# Designing a minibinder against a Clan AA aspartic protease

The target was a Clan AA aspartic protease from unclassified Deltaproteobacteria, possibly just one domain of it.

Target sequence: MVEMDGYVDRSTLTPFVRLKLISAMDEEIELSAIIDTGYNGEVILSENKIQEMGLEFLGTIDTELADGKIVELDLFRGRIKWFGRIQEVAVGASRSEDTLLGTLLLADCELDINFKDGWAKIEQLVSKT

Starting binder sequence: SKYERRRLMIMFILLFNDLLNAFRRGELTIEEVLDIVYEEMSEHFDNLGTNEAWQDFKEALREAVENGESAEEIKRLFHDALKEIIANQ

Predicted complex (target, then binder):
Amino acid sequence: MVEMDGYVDRSTLTPFVRLKLISAMDEEIELSAIIDTGYNGEVILSENKIQEMGLEFLGTIDTELADGKIVELDLFRGRIKWFGRIQEVAVGASRSEDTLLGTLLLADCELDINFKDGWAKIEQLVSKT
Amino acid sequence: SKYERRRLMIMFILLFNDLLNAFRRGELTIEEVLDIVYEEMSEHFDNLGTNEAWQDFKEALREAVENGESAEEIKRLFHDALKEIIANQ
């Protein structure tokens, strides 16, 4: 699997992809995640969702927002299904109900977004060897 | 780079949490936790053994465990030390 299809919510011009996560109770949950090239981590979840999923607190990390502000971000242990594999990710906690997918997950991908036609596509670029 | 520093922060935070959980289950002593963290971090940082933040962290962790401090306080100790170590290269 080298490609994931997403969409653009035309009313908000926000690109999304369906992200599969696994709770601490091994339950699979699928959420619409904003494709956020301004978030330089892996995943953001709301505090409520983190609590519902029973995710383990890992600690805090300083992070710089796109506007230059430095904030302390609570991190939790998460698991996602990403291009056919289950992998651990650091989940940042937010007061917003939005789910964000950040550039650490996109680092080896090509991202195509068509805002006019309302589609998005993430292609995993395969390394040779 | 800023990307690589963030990646290392996350990697070692996950490692420390796994080791701290093993310590809490009685599978490792606190000295074994320190030894494993030292070995793994030494693959990425030069002169860790004489790094002041690392030495201070070791002492603080031993005291925190002896004083029965919470897992969350212990994780904060590591995060603060790790931030200083990464900043000093």

All structures and binding effects here were computed, not measured, and could be mistaken.

## Trial 1: Arg6Leu and Asp18Tyr

Replacing Arg6 with leucine and Asp18 with tyrosine, both in the binder's first helix, reduced predicted binding. Arg6 had hydrogen-bonded to target Thr63 and the Asn40 backbone while resting against Ile61 and Leu104. Asp18 had formed a salt bridge with target Arg77. Both charges were gone, but the variant could not be placed reliably, so neither loss could be singled out. The starting design remained the running best.

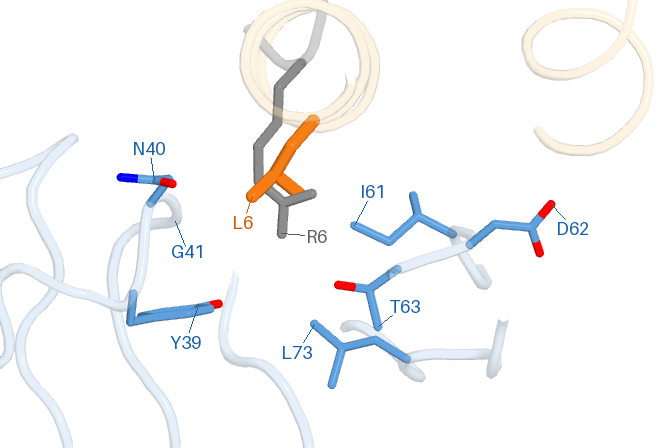
Arg6Leu near target Asn40, Ile61 and Thr63, with the old side chain gray, the new one orange and target residues blue. In every panel, a dashed line is a polar contact in that particular model; the text goes by what most predictions agree on, which may be fewer bonds.

## Trial 2: Ile13Gly

Computed binding went down with Ile13Gly. In the first helix, Ile13 had leaned on Leu58 in a target strand. Glycine made no lasting contact, and binder Asn17 lost its hydrogen bond to the Leu58 backbone. New contacts elsewhere did not compensate. The likely costs were lost hydrophobic packing and glycine's tendency to loosen a helix.

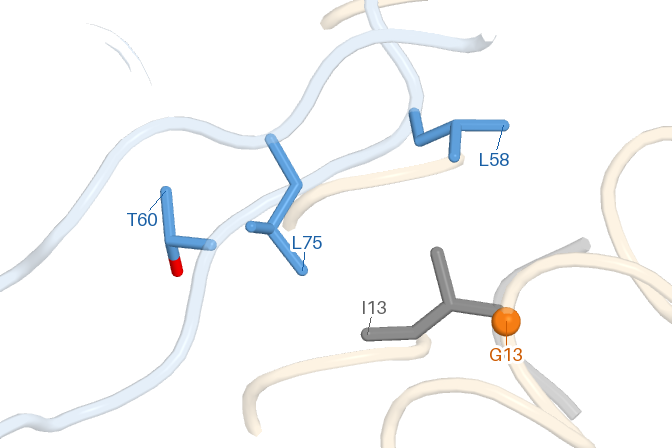
Ile13Gly beside target Leu58, Thr60 and Leu75.

## Trial 3: Asp18Tyr and Asn21Ser

Together, Asp18Tyr and Asn21Ser were predicted to be very harmful. These residues, a helical turn apart, had engaged target Arg77 and Glu56, respectively. Tyrosine could not form the salt bridge, and the shorter serine may have fallen short of the hydrogen bond to Glu56. With no dependable model of the complex, this remained an inference.

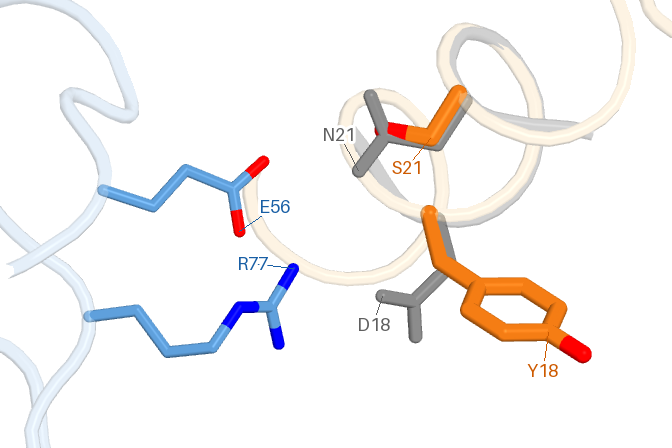
Asp18Tyr and Asn21Ser, laid onto the earlier design's pose, near target Glu56 and Arg77.

## Trial 4: Lys2Arg and Lys75His

Predicted binding was reduced by Lys2Arg with Lys75His. Binder Lys2 had paired with target Glu64, while Lys75, in the fourth helix, had hydrogen-bonded to the backbone of target Phe57. Arginine preserved the charge, whereas histidine is shorter than lysine and mostly neutral. The binder's position was uncertain, however, and the two effects could not be separated.

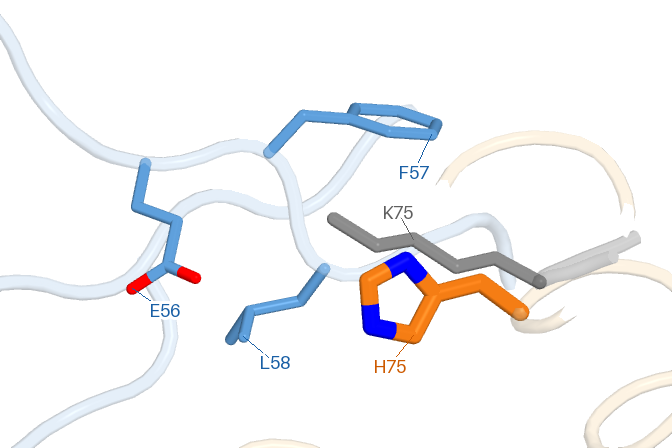
Lys75His near target Glu56, Phe57 and Leu58.

## Trial 5: Arg6Tyr and Asp18Asn

The combination of Arg6Tyr and Asp18Asn lowered computed binding. A rigid ring replaced the flexible arginine that had reached target Asn40 and Thr63. Asparagine kept the shape of aspartate but lacked the charge that complemented target Arg77. Either could have mattered, and no reliable structure showed the new contacts.

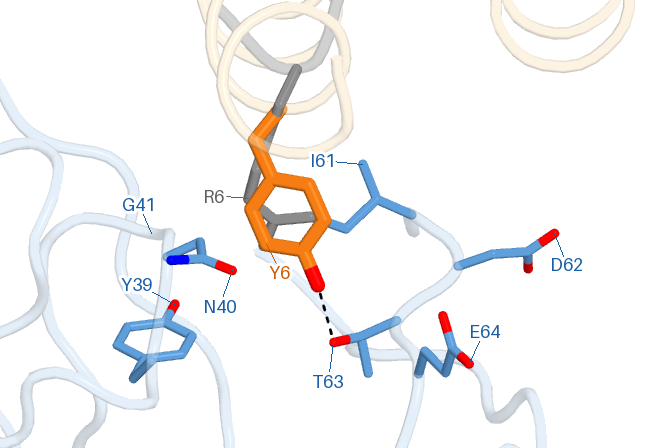
Arg6Tyr near target Asn40, Ile61 and Thr63.

## Trial 6: Leu14Pro and Asp18Leu

With Leu14Pro and Asp18Leu, computed binding fell sharply. Binder Leu14 had lain against target Leu58. Proline cannot donate a backbone hydrogen bond and probably distorted the first helix, while leucine at 18 offered target Arg77 no countercharge. The modelled complex was too uncertain to confirm either explanation.

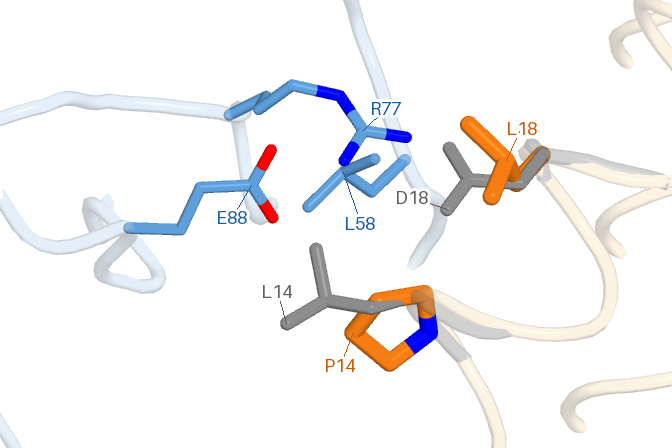
Leu14Pro and Asp18Leu, laid onto the earlier design's pose, near target Leu58, Arg77 and Glu88.

## Trial 7: Ile10Ala and Lys75Arg

Ile10Ala paired with Lys75Arg greatly reduced predicted binding, and the binder had no well-defined placement. Ile10, in the first helix, had covered target Ala90, where the smaller alanine may have left a gap. Arginine at 75 retained the positive charge, but its broader tip may have suited the target's Phe57 backbone less well.

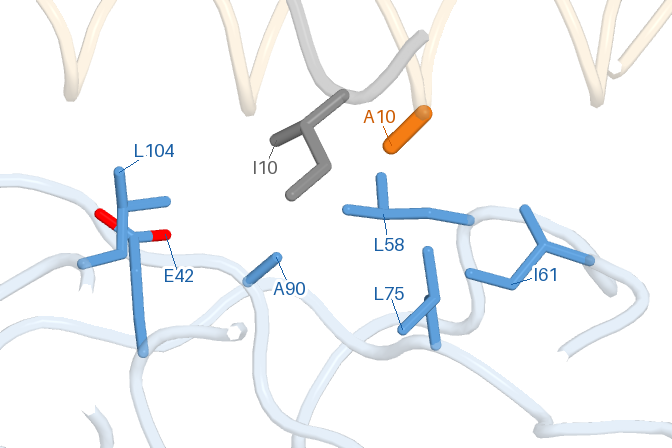
Ile10Ala near target Glu42, Ala90 and Leu104.

## Trial 8: Asp18Pro

On its own, Asp18Pro was predicted to be very harmful, and it left the docking uncertain. It removed the salt bridge to target Arg77 and put a helix breaker into the binder's first helix. The result therefore could not be attributed to charge alone.

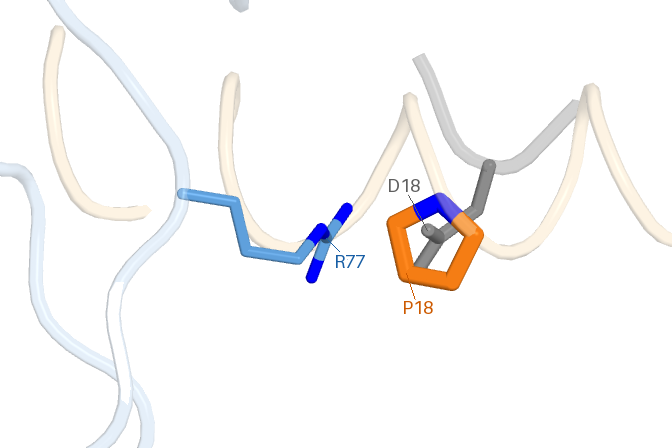
Asp18Pro opposite target Arg77.

## Trial 9: Tyr3Val and Asn17Trp

Computed binding dropped steeply after Tyr3Val and Asn17Trp. Binder Tyr3 had rested on Leu104 and Ala107 in a target helix, and valine offered less reach. Asn17 had fitted against target Leu58 and hydrogen-bonded to its backbone, a snug polar role that bulky tryptophan would struggle to fill. No trustworthy arrangement emerged to apportion the loss.

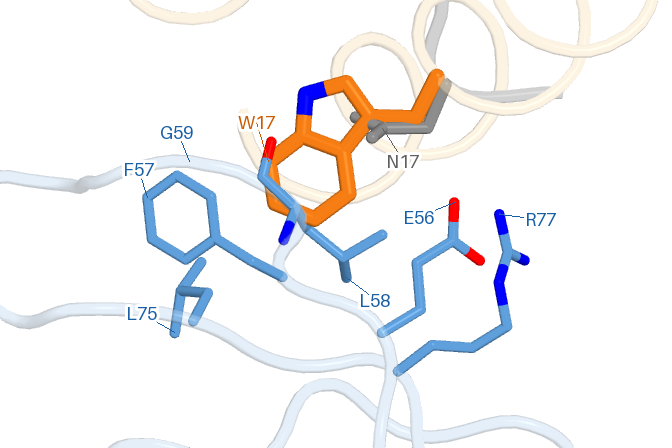
Asn17Trp, laid onto the earlier design's pose, near target Phe57, Leu58 and Arg77.

## Trial 10: Arg6Met

Arg6Met left predicted binding essentially unchanged. Methionine gave up the hydrogen bonds to target Asn40 and Thr63 and settled against Asn40 and Gly41, while binder Arg7 picked up contact with target Leu104. A long, flexible side chain apparently sufficed here without a charge. The replacement was not carried forward, and the starting design was still the running best.

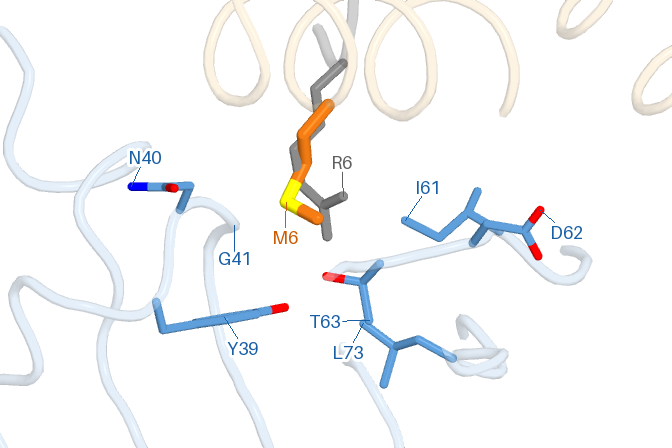
Arg6Met near target Asn40, Gly41 and Thr63.

## Trial 11: Arg6Asp and Lys83Glu

The charge reversals Arg6Asp and Lys83Glu were predicted to be harmful. Lys83, in the binder's fourth helix, had formed a salt bridge with target Asp62, which would be expected to repel glutamate. Aspartate at 6 also lacked arginine's reach toward target Asn40 and Leu104. The new contacts could not be modelled with confidence.

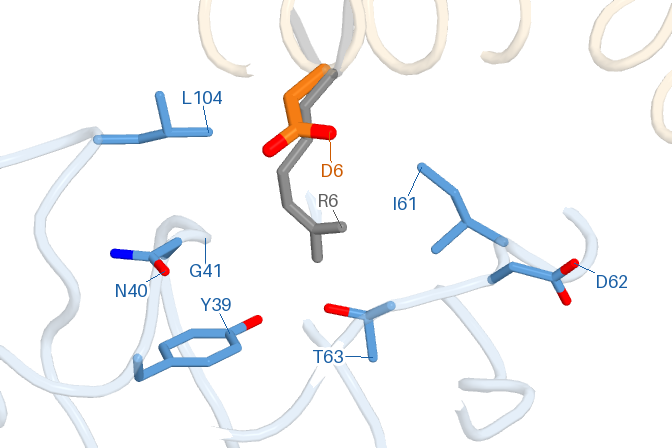
Arg6Asp, laid onto the earlier design's pose, near target Asn40, Asp62 and Leu104.

## Trial 12: Tyr3Ala and Glu72Asp

Predicted binding was greatly improved by Tyr3Ala with Glu72Asp, and this became the running best. Alanine only grazed target Leu104, where tyrosine had covered both Leu104 and Ala107. In the fourth helix, aspartate kept the contact that binder Glu72 had made with target Phe57. Binder Lys75 now also leaned on Phe57, and binder Arg76 gained a salt bridge to target Asp74. Smaller side chains may have let the binder seat better, although neither replacement was tested alone.

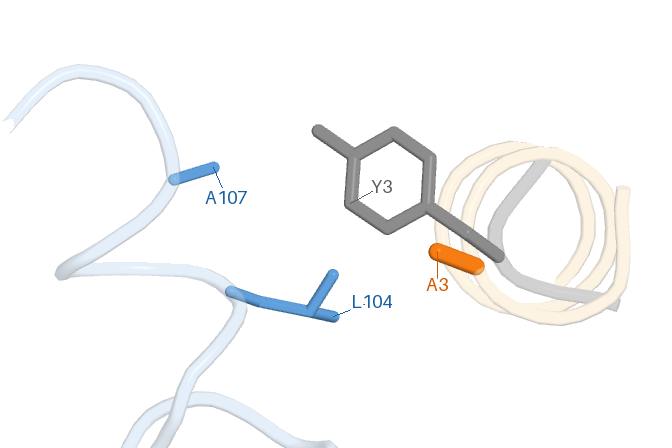
Tyr3Ala beside target Leu104 and Ala107.

## Trial 13: Arg7Lys and Asp72Arg

Computed binding went up with Arg7Lys and Asp72Arg, which were both carried into the new running best. Lys7, like the arginine before it, only brushed target Leu104. Arg72 kept the contact with target Phe57 and added a hydrogen bond to Thr60, plausibly through its greater reach. A positive charge also suited the nearby target Asp74. Binder Ile10 and Leu14 gained contacts with target Glu42 and Arg77, respectively, while Met9 lost target Ile61. The gain belonged to the pair.

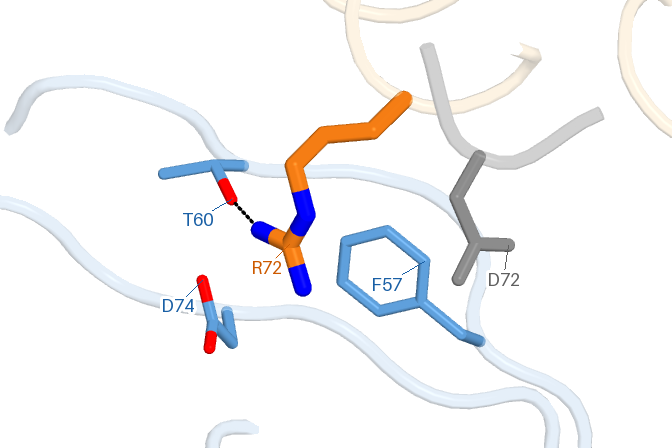
Asp72Arg near target Phe57, Thr60 and Asp74.

## Trial 14: Ala3Leu and Arg6Asn

Introducing Ala3Leu and Arg6Asn reduced predicted binding. Leucine made fuller contact with target Leu104 than alanine had. Asparagine stayed against Leu104 and hydrogen-bonded to the backbone of target Asn40, where arginine had simply rested on that residue. These reasonable-looking contacts did not explain the decline, and both replacements were dropped.

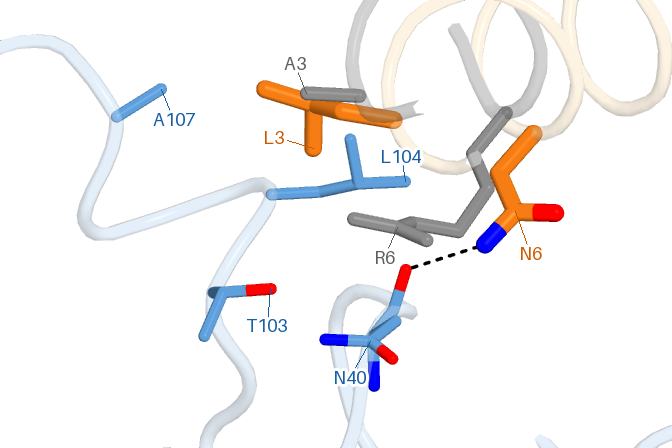
Arg6Asn and Ala3Leu near target Asn40, Leu104 and Ala107.

## Trial 15: Leu14Phe

Leu14Phe was predicted to be harmless, with no clear benefit. The ring kept leucine's contacts with target Leu58 and Arg77 and extended to Glu88, Val89 and Ala90. However, binder Arg72 lost its hydrogen bond to target Thr60, and binder Asp80 came near the like-charged target Glu72. Gains and losses may have cancelled, and the running best kept leucine.

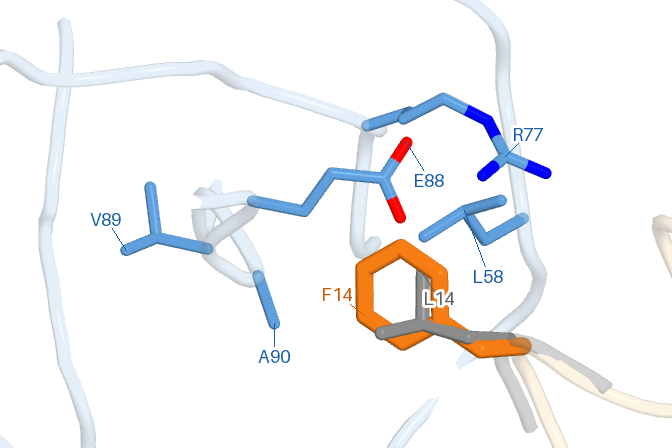
Leu14Phe near target Leu58, Arg77, Glu88, Val89 and Ala90.

## Trial 16: His79Tyr

His79Tyr improved predicted binding and joined the running best. In the fourth helix, histidine had hydrogen-bonded to the backbone of target Leu58 and Thr60 while touching Gly59 and Ile61. Tyrosine stayed against Ile61 and bonded to the Asp62 backbone instead. Binder Lys83 regained its salt bridge with Asp62, and Lys75 its packing against target Phe57. The longer ring, with its terminal hydroxyl, seemed to suit this strand better.

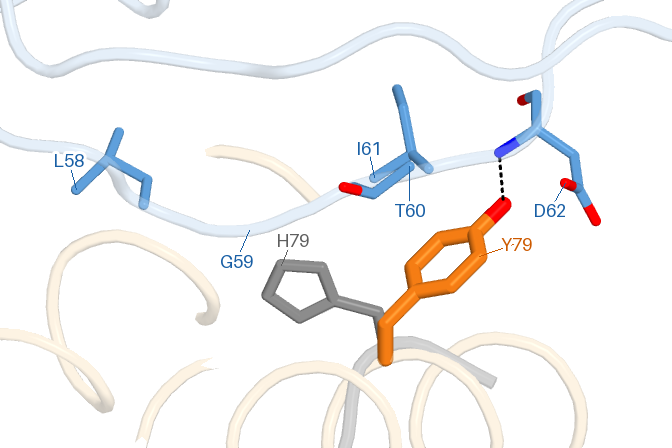
His79Tyr along target residues Leu58 to Asp62.

## Trial 17: Arg6Leu and Arg72Glu

Arg6Leu with Arg72Glu sent computed binding far down. Leucine touched target Asn40 and Gly41 but lost Leu104. Arginine at binder position 72 had engaged target Phe57, Thr60 and Asp74, whereas glutamate held no persistent contact, and the binder shifted. Repulsion from Asp74 may have contributed, although earlier designs had accommodated an acid at 72, and Arg6Leu could have shared responsibility.

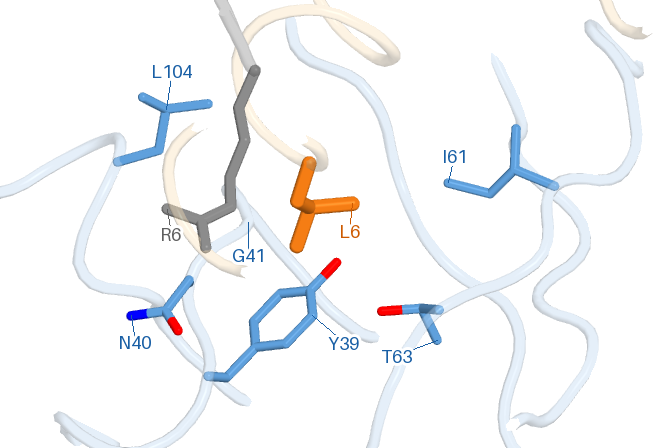
Arg6Leu near target Asn40, Gly41 and Leu104.

## The final design

The overall best came from trial 16 and differed from the start by Tyr3Ala, Arg7Lys, Glu72Arg and His79Tyr. Its predicted binding was greatly improved, and its interface was modelled with confidence.

Final binder sequence: SKAERRKLMIMFILLFNDLLNAFRRGELTIEEVLDIVYEEMSEHFDNLGTNEAWQDFKEALREAVENGESAREIKRLFYDALKEIIANQ

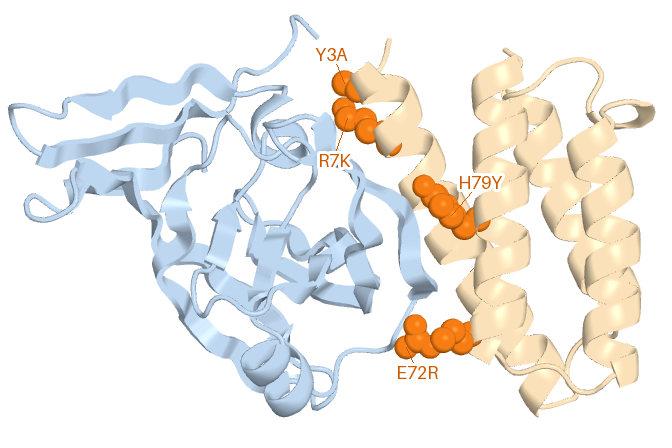
The final complex, with the target pale blue, the binder pale orange and side chains that differ from the start as orange spheres.

## What this target wants from a binder

The predictions favored two helices gripping the target's Glu56 to Asp62 stretch and its surroundings. In the binder's first helix, they favored hydrophobic side chains at 10, 13 and 14, covering target Ala90 and Leu58, with leucine or phenylalanine acceptable at 14. The polar contacts came from Asn17 to the target's Leu58 backbone, Asp18 to Arg77 and Asn21 to Glu56. Binder position 6 accepted a long, flexible arginine or methionine beside target Asn40, and position 3 could be as small as alanine.

In the fourth helix, the predictions favored tyrosine at 79, against target Ile61 and the Asp62 backbone, surrounded by long basic side chains. Binder Arg72 and Lys75 flanked target Phe57, while Arg72, Arg76 and Lys83 met the target's acidic Asp74, Glu72 and Asp62.

The models disfavored glycine or proline in the first helix's binding face. Every variant lacking Asp18 also lost predicted binding, as did those with tryptophan at 17, glutamate at 83 or a return to glutamate at 72, although most of that evidence came from paired replacements. Extra contact alone, as with Phe14, did not raise computed binding.